Our target was a DUF982 domain-containing protein from the bacterial order Hyphomicrobiales, and the sequence used may be just one domain of it. The site spanned strands, the face of a neighbouring helix and the loops around them, a surface that mixed hydrophobic and charged side chains.

Here was the target: MNHGRFDEPVTILVGMGFPARIENAMEAYALLQDWPALQRSGAHTLALNACKAGVAGDVDPETVRATLIAFARRNDILVENTGPLPHGTDAGAGSGRSSFP

And here was the starting binder, a nanobody: QVQLQESGGGLVQPGGSLRLSCAASGFIISSALMSWVRQAPGEGREWVSYISMFQDDTMYADSVKGRFTIARDNVKNTLYLLMDSLKSDDTAVYYCARVYIGASRRGNLDNFAVWGQGTQVTVSS

Folding the sequences together gives this model.
């Protein structure tokens, strides 16, 4: 079923700030199913249920996308100023910065 | 029974190449956030590379950008790190790690759910 595709990707930061680009309801569903139990909230429940409905064809993809965005904003992980993620530009301007101790 | 097993390390000369492998069992690697991390002698752990779930977007630390390539073989359920143009500064134990998905945006070892045992890479003239 391919009608779950979003008009635009949703990019969120997961783990240690790694970008994950989510392009459809099935991908959103997989991500939310793997979300840590200790971080599940009402926003997680709403987004997961919307993704289930979107995969089933009961909710249009843009509605699913909106709930995913709301979840990401609530968790302060939404990447809103989109452009390509930085790759190998000048020294000191790179993606994948590490701050591990 | 989630496990990661690294291999492919060894002794190489500067400018040489190696391919590290990380065999995953107990989960499907294409649906996970995966990373390579290294630890040089006397240093803390340094993130090296990341490959996202789904779209295979990749990121690299500035220190390895242009020289290292992360890749995944979904049939073999194996993650790779292809290392070219190796330098003495690349000497480290290299670990494959499954990133703990969650809203932690700060470096934190609790954000790696599973670690491999590591494979030693030594670059010396």
């Amino acid at each position: 079923m391919n009608h779950g595709r979003f008009d635009e990707p949703v990019t969120i930061l997961v783990g240690m700030g790694f970008p994950a680009r989510i392009e459809n309801a099935m991908e959103a569903y997989a991500l939310l199913q793997d979300w840590p139990a200790l971080q599940r909230s009402g926003a997680h429940t709403l987004a997961l249920n919307a993704c289930k409905a979107g995969v089933a064809g009961d909710v249009d993809p843009e509605t699913v996308r909106a709930t995913l965005i709301a979840f990401a904003r609530r968790n302060d992980i939404l990447v809103e100023n989109t452009g390509p993620l930085p790759h190998g530009t000048d020294a000191g301007a790179g993606s994948g910065r590490s701050s591990f101790p | 029974q989630v496990q990661l097993q690294e291999s492919g390390g060894g002794l190489v000369q500067p400018g040489g190449s190696l391919r590290l492998s990380c065999a995953a069992s107990g989960f499907i690697i294409s649906s996970a956030l995966m990373s390579w991390v290294r630890q040089a002698p006397g240093e803390g752990r340094e993130w090296v590379s990341y490959i996202s779930m789904f779209q295979d977007d990749t990121m690299y630390a500035d220190s390895v950008k242009g020289r290292f390539t992360i890749a995944r073989d979904n049939v073999k359920n194996t993650l790779y790190l292809l290392m070219d143009s190796l330098k003495s500064d690349d000497t480290a134990v290299y670990y494959c790690a499954r990133v703990y998905i969650g809203a932690s945006r700060r470096g934190n070892l609790d954000n790696f759910a599973v670690w491999g045992q590591g494979t030693q890479v030594t670059v010396s003239s």

Residues are numbered sequentially along each chain, with no antibody scheme. Every structure and every effect on binding came from computation, and none was measured. Each variant carried one or two swaps in the binder and was compared with the best design up to that point, which I'll call the reference.

We began in CDR2 with Gln55Lys. The glutamine lay against the target's Arg21 and Glu23 and hydrogen-bonded to its Glu27. With lysine installed, the binder was predicted to be about equivalent, so the start remained the reference. In an adjusted pose, lysine kept Glu23, left Arg21 and formed a salt bridge with Glu27, probably an even trade of polar interactions.

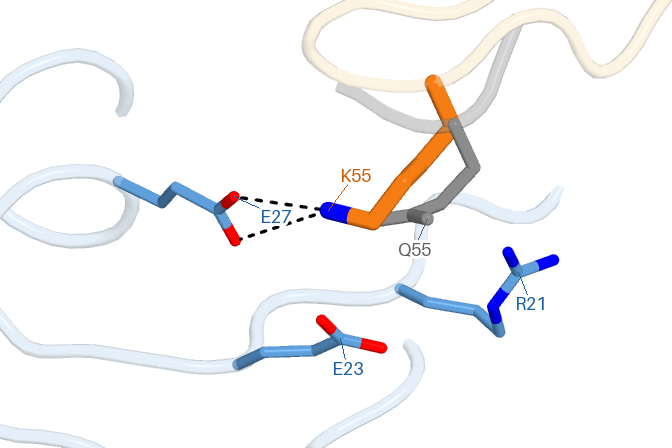
Gln55Lys beside target Arg21, Glu23 and Glu27, with the old side chain in gray laid onto the new pose, the new one in orange and target residues in blue. Here and below, any dashes link polar atoms that lie close in one sampled model; the discussion ignores those that don't recur across predictions.

Ser31Tyr changed a CDR1 serine that had no lasting contact with the target. Predicted binding surpassed that of the reference, and the swap was carried forward. Tyrosine reached Ala30 on the target's helix. Elsewhere, the binder's Ala103 met target Trp35, while its Arg105 lost a salt bridge to target Asp76. The ring presumably covered surface that serine was too short to reach.

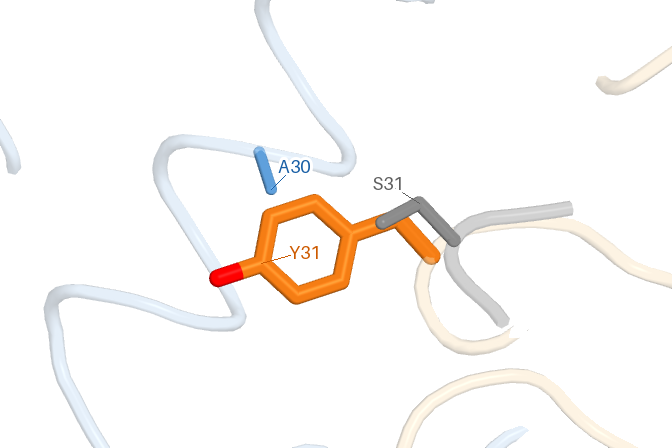
Ser31Tyr with target Ala30.

Tyr100Val, in CDR3, replaced a ring that rested on the target's Pro36. This variant showed essentially unchanged binding in the model and was set aside. Valine only grazed target Gly15 and Pro36, and as the binder moved, its Ala103 left target Trp35 and Asn75. The ring apparently contributed little overall.

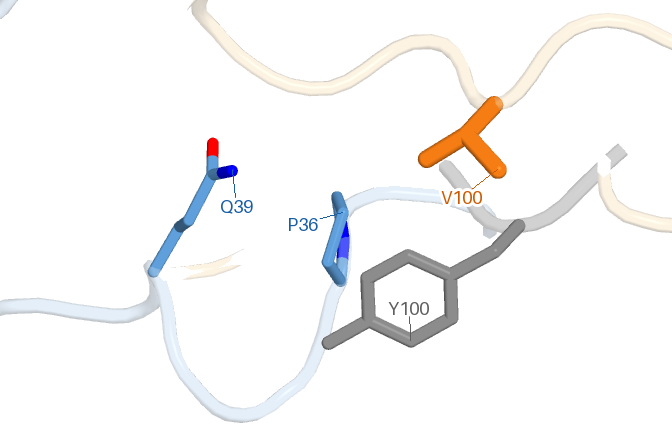
Tyr100Val with target Pro36 and Gln39.

Ala103Ile enlarged a CDR3 residue that touched target Trp35 and Asn75 and hydrogen-bonded through its backbone to Gln39. The swap was expected to leave binding much as it was, and the reference stood. Isoleucine kept those contacts in an altered pose and added target Ile77, while the binder's Ser104 met target Gly15. Extra contact, then, did not automatically help.

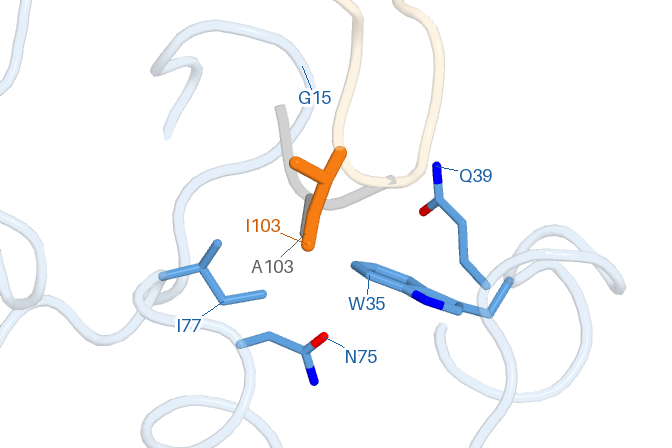
Ala103Ile among target Trp35, Gln39, Asn75 and Ile77.

Tyr100Gly/Arg105Asp replaced both the ring on target Pro36 and a CDR3 arginine that leaned on target Asp76 and hydrogen-bonded to its backbone. With both installed, the binder was predicted to be roughly equivalent, and neither was kept. It resettled with glycine just brushing target Gly15 and aspartate finding no stable partner. That such drastic changes were tolerated suggested that neither original side chain was essential.

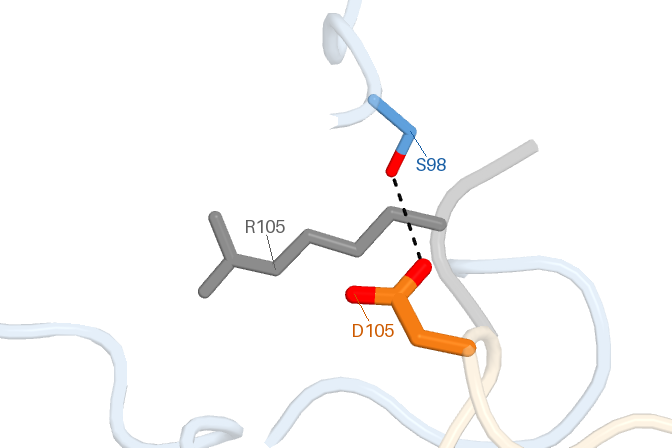
Arg105Asp with target Ser98, the old binder laid onto the new pose.

Next came Gln55Phe/Tyr100Arg. The glutamine touched target Arg21 and Glu23 and bonded to Glu27, and the tyrosine sat on target Pro36. Computed binding trailed that of the reference, which stayed in place. Phenylalanine kept Arg21 and Glu23 but could not hydrogen-bond to Glu27, and arginine only skimmed target Gly15. The binder also moved, parting its Phe54 from target Ile22 and its Ala103 from target Trp35 and Asn75. Depriving Glu27 of a polar partner may have mattered, but neither swap was tested alone.

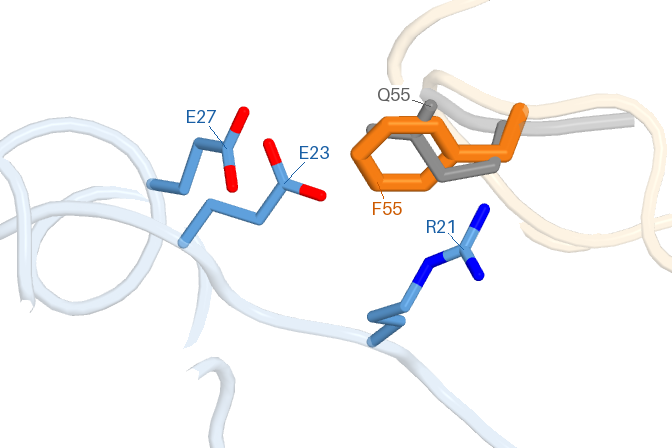
Gln55Phe with target Arg21, Glu23 and Glu27, the old binder laid onto the new pose.

Phe54Tyr added a hydroxyl to a CDR2 ring nestled against target Ile22, Glu27 and Ala30. The variant showed poorer predicted binding and was dropped. Tyrosine retained only Glu27. The repositioned binder gained contacts with target Gly15 and Phe18, but its Ala103 lost Trp35 and Asn75. Perhaps the longer side chain no longer fitted where phenylalanine had sat.

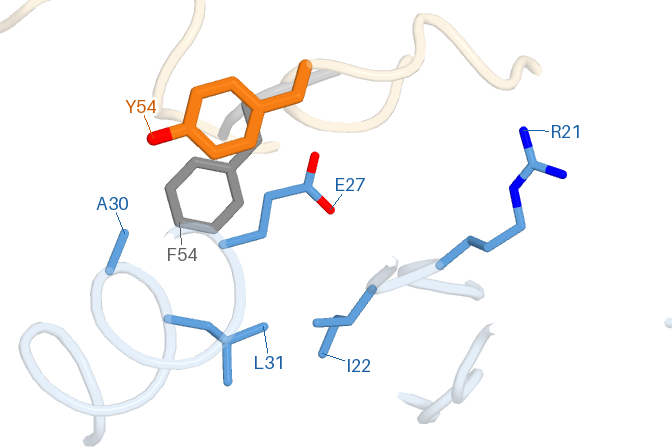
Phe54Tyr among target Arg21, Ile22, Glu27, Ala30 and Leu31.

Tyr100Met/Arg105Trp returned to the binder residues facing target Pro36 and Asp76. The pair was expected to leave binding about the same, so the reference held. Methionine preserved the Pro36 contact, tryptophan made only glancing contact with target Gly15, and the binder's Ala103 again slipped off Trp35 and Asn75 as the pose changed. Both positions seemed to accept very different chemistry.

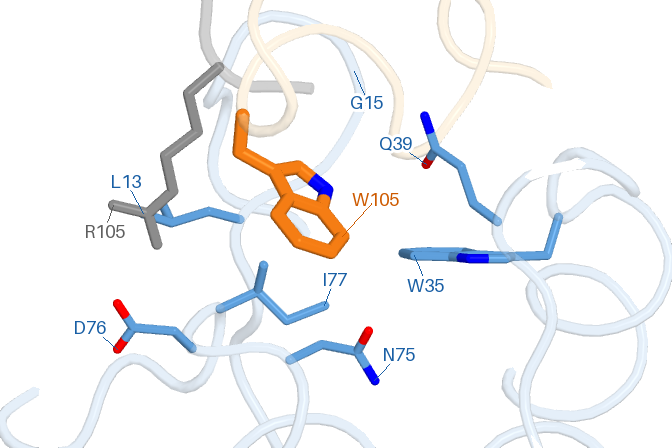
Arg105Trp near target Gly15, Trp35, Asn75, Asp76 and Ile77.

Phe54His put a smaller, polar ring in place of the one touching target Ile22, Glu27 and Ala30. With histidine installed, the binder was predicted to be superior, and it became the reference, still carrying Tyr31. Histidine hydrogen-bonded to target Glu27 and the backbone of Arg21, and lay against both and Glu23. In the new pose, the binder's Tyr31 spread onto target Met26 and Glu27 and its Leu33 reached Ala20, while its Gln55 gave up its contacts. Histidine probably suited this polar edge by offering hydrogen bonds from within a compact ring, which tyrosine could not do.

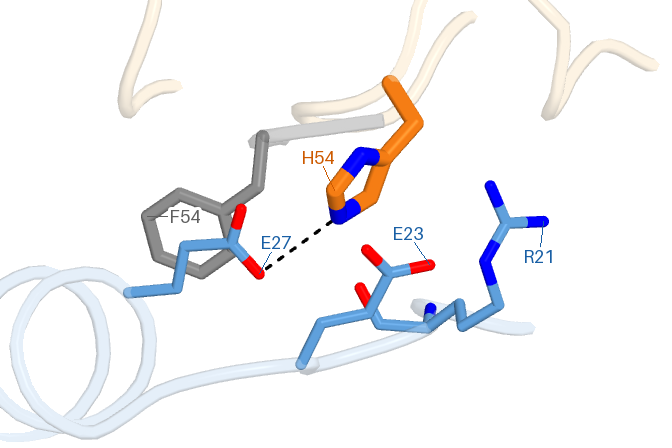
Phe54His with target Arg21, Glu23 and Glu27, the old binder laid onto the new pose.

Tyr50Leu/Gly102Asn involved two loops. In CDR2, Tyr50 lay on target Phe18 and Pro19 and hydrogen-bonded to the Pro19 backbone. In CDR3, Gly102 lightly touched target Trp35, Pro36 and Gln39. Predicted binding fell far behind that of the reference, and the pair was discarded. The binder could not be placed reliably, so there were no new contacts to read. Losing the tyrosine's grip or crowding the glycine's position could each have been responsible.

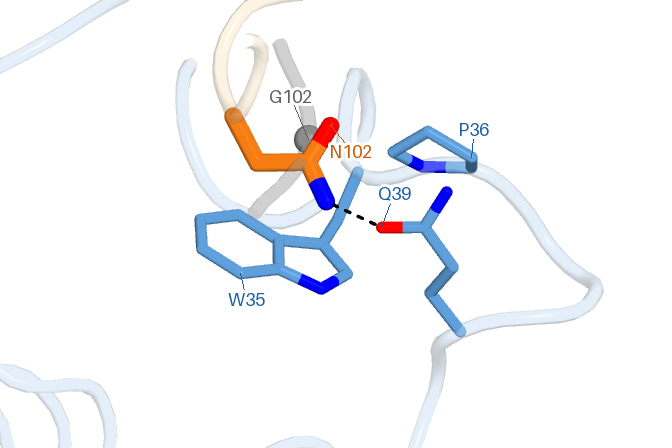
Gly102Asn with target Trp35, Pro36 and Gln39.

Ser52Glu lengthened a CDR2 residue that just brushed target Pro19 and Ala20. The variant showed poorer modelled binding and was not kept. Glutamate contacted target Ala20 and Arg21 and bonded to the Arg21 backbone. As the binder moved, its Asp57 exchanged a bond to that backbone for a salt bridge with Arg21, its Tyr50 lost packing against Pro19, and its Tyr100 lost a hydrogen bond to target Gln39. The larger, charged residue likely disturbed well-placed neighbours.

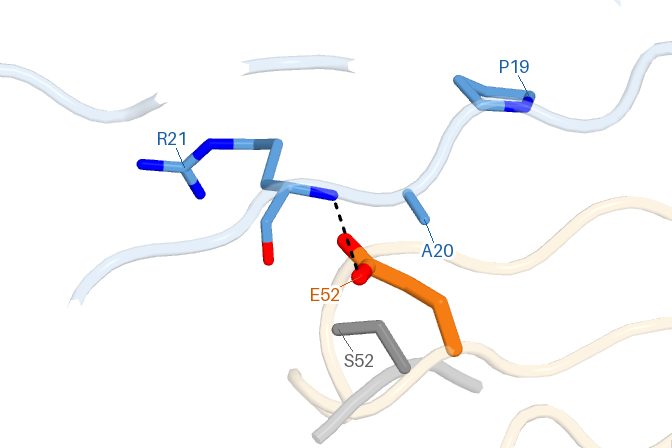
Ser52Glu with target Pro19, Ala20 and Arg21.

Ser104Val altered a CDR3 serine that scarcely reached target Gln39. It was expected to make little difference to binding, and the reference stayed. Valine met target Leu13, Val14 and Gly17, but a backbone hydrogen bond between the binder's Tyr100 and target Gly15 disappeared. Gain and loss may have cancelled.

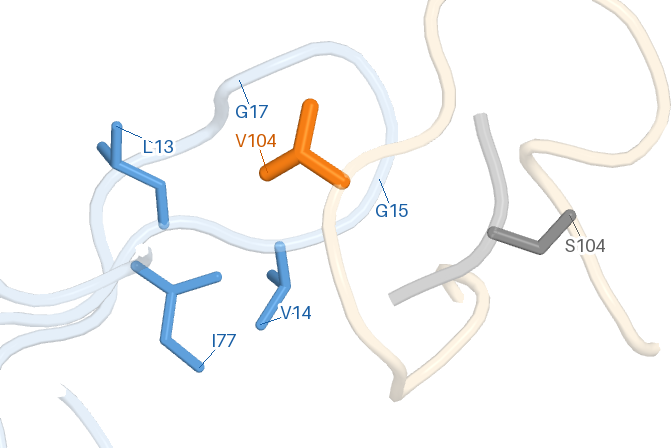
Ser104Val with target Leu13, Val14, Gly15 and Gly17, the old binder laid onto the new pose.

Tyr31Asp replaced the CDR1 ring lying across target Met26, Glu27 and Ala30. With aspartate installed, the binder was predicted to be inferior, so tyrosine stayed. Only the Ala30 contact survived there, and in the altered pose the binder's Tyr50 lost its packing against target Pro19. Aspartate covered less of the helix, and its negative charge was probably unwelcome near Glu27.

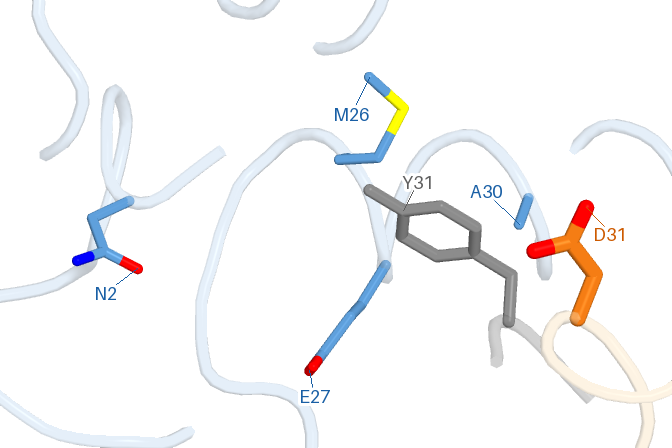
Tyr31Asp with target Met26, Glu27 and Ala30.

Ile101Phe/Gly102Phe put adjacent rings into CDR3. The isoleucine had sat against target Leu31, Asp34 and Trp35, with the glycine at the fringe of Trp35, Pro36 and Gln39. Computed binding trailed that of the reference, and both swaps were left behind. The binder's Phe101 touched target Val14 and Trp35 and its Phe102 touched Gln39, but hydrogen bonds to Gln39 from its Tyr100 and Ala103 were lost. The added bulk may have unseated the loop, though the two effects could not be separated.

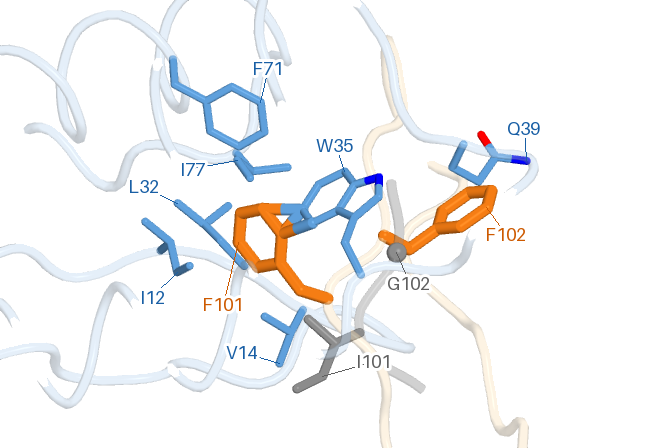
Ile101Phe/Gly102Phe among target Val14, Leu32, Trp35 and Gln39.

Ile101Trp changed only the isoleucine facing target Leu31, Asp34 and Trp35. This variant showed poorer predicted binding and was passed over. Tryptophan reached target Ile12, Val14, Leu31, Trp35 and Ile77 and bonded to the Leu31 backbone, but left Asp34. The binder moved, its Arg105 regaining the salt bridge to target Asp76 and its Asn111 trading target Met16 for a bond to the Gly15 backbone. These contacts did not readily explain the result, but the ring may have been too large to fit without displacing the loop.

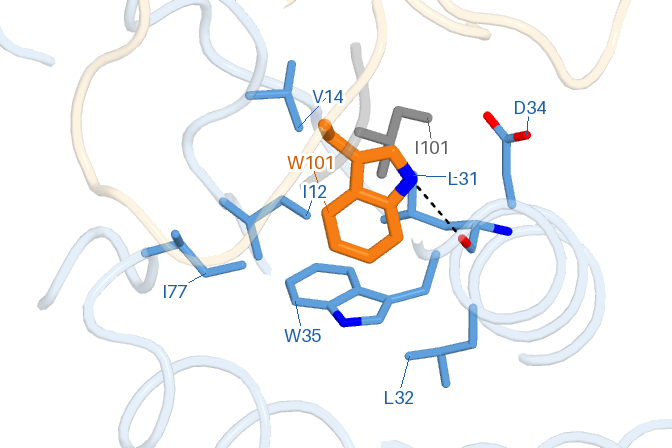
Ile101Trp among target Ile12, Val14, Leu31, Asp34, Trp35 and Ile77.

Ile101Val/Ala103Pro trimmed that same isoleucine and replaced the alanine whose backbone bonded to target Gln39. The pair was expected to improve binding, and it became the reference. In an adjusted pose, valine kept target Leu31, Asp34 and Trp35, and proline settled against Trp35 and Gln39, although neither it nor the binder's Tyr100 now hydrogen-bonded to Gln39. An easier fit for valine, a loop stiffened by proline, or both could have been the reason.

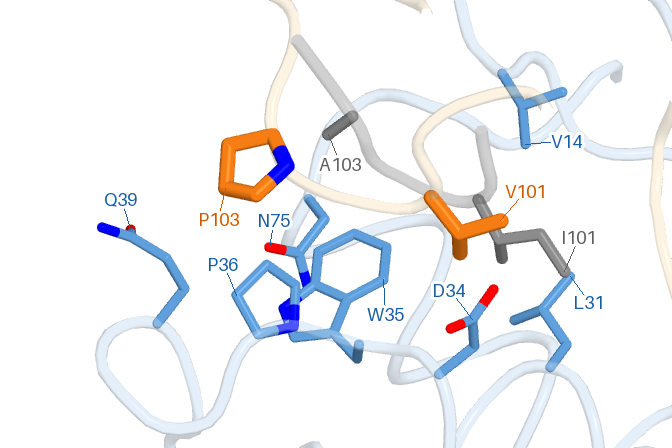
Ile101Val/Ala103Pro among target Leu31, Asp34, Trp35 and Gln39.

That variant was the best overall, carrying Ser31Tyr/Phe54His/Ile101Val/Ala103Pro. It was predicted to bind far better than the start, with moderate confidence in the modelled interface.

Its sequence was: QVQLQESGGGLVQPGGSLRLSCAASGFIISYALMSWVRQAPGEGREWVSYISMHQDDTMYADSVKGRFTIARDNVKNTLYLLMDSLKSDDTAVYYCARVYVGPSRRGNLDNFAVWGQGTQVTVSS

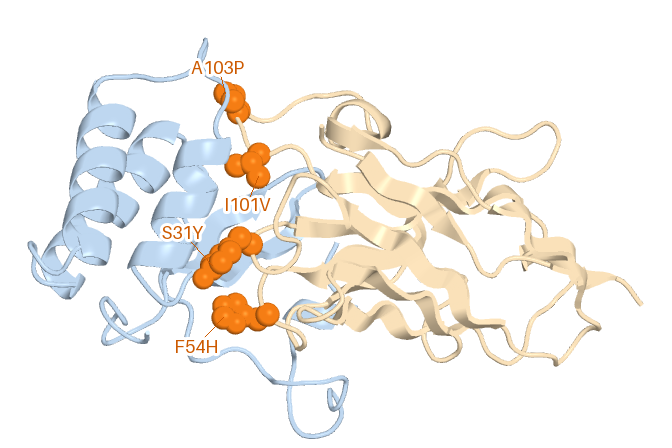
The whole final complex, with the target in pale blue, the binder in pale orange and side chains that differ from the start as orange spheres.

So what did this target want from a binder? The predictions favored a tyrosine ring at binder position 31, covering the target's helix at Met26, Glu27 and Ala30, and a compact hydrogen-bonding ring at 54, linking target Glu27 and the Arg21 backbone. Near target Trp35, they favored a small branched hydrophobic residue at 101 together with proline at 103. In the final model, the binder's Trp47, Tyr50, Met59, Val99 and Phe112 gathered around target Phe18, while its Asp56 and Arg98 formed salt bridges with target Arg21 and Asp34, respectively, although none of these was tested alone.

Binder positions 100, 104 and 105 tolerated change without predicted gain. The things to avoid were tyrosine at 54, acidic residues at 31 or 52, and tryptophan at 101. The paired swaps also argued, less directly, against a nonpolar ring at 55, removing Tyr50 or enlarging Gly102. Above all, the predictions favored side chains that fitted the space available over those that simply touched more of the target.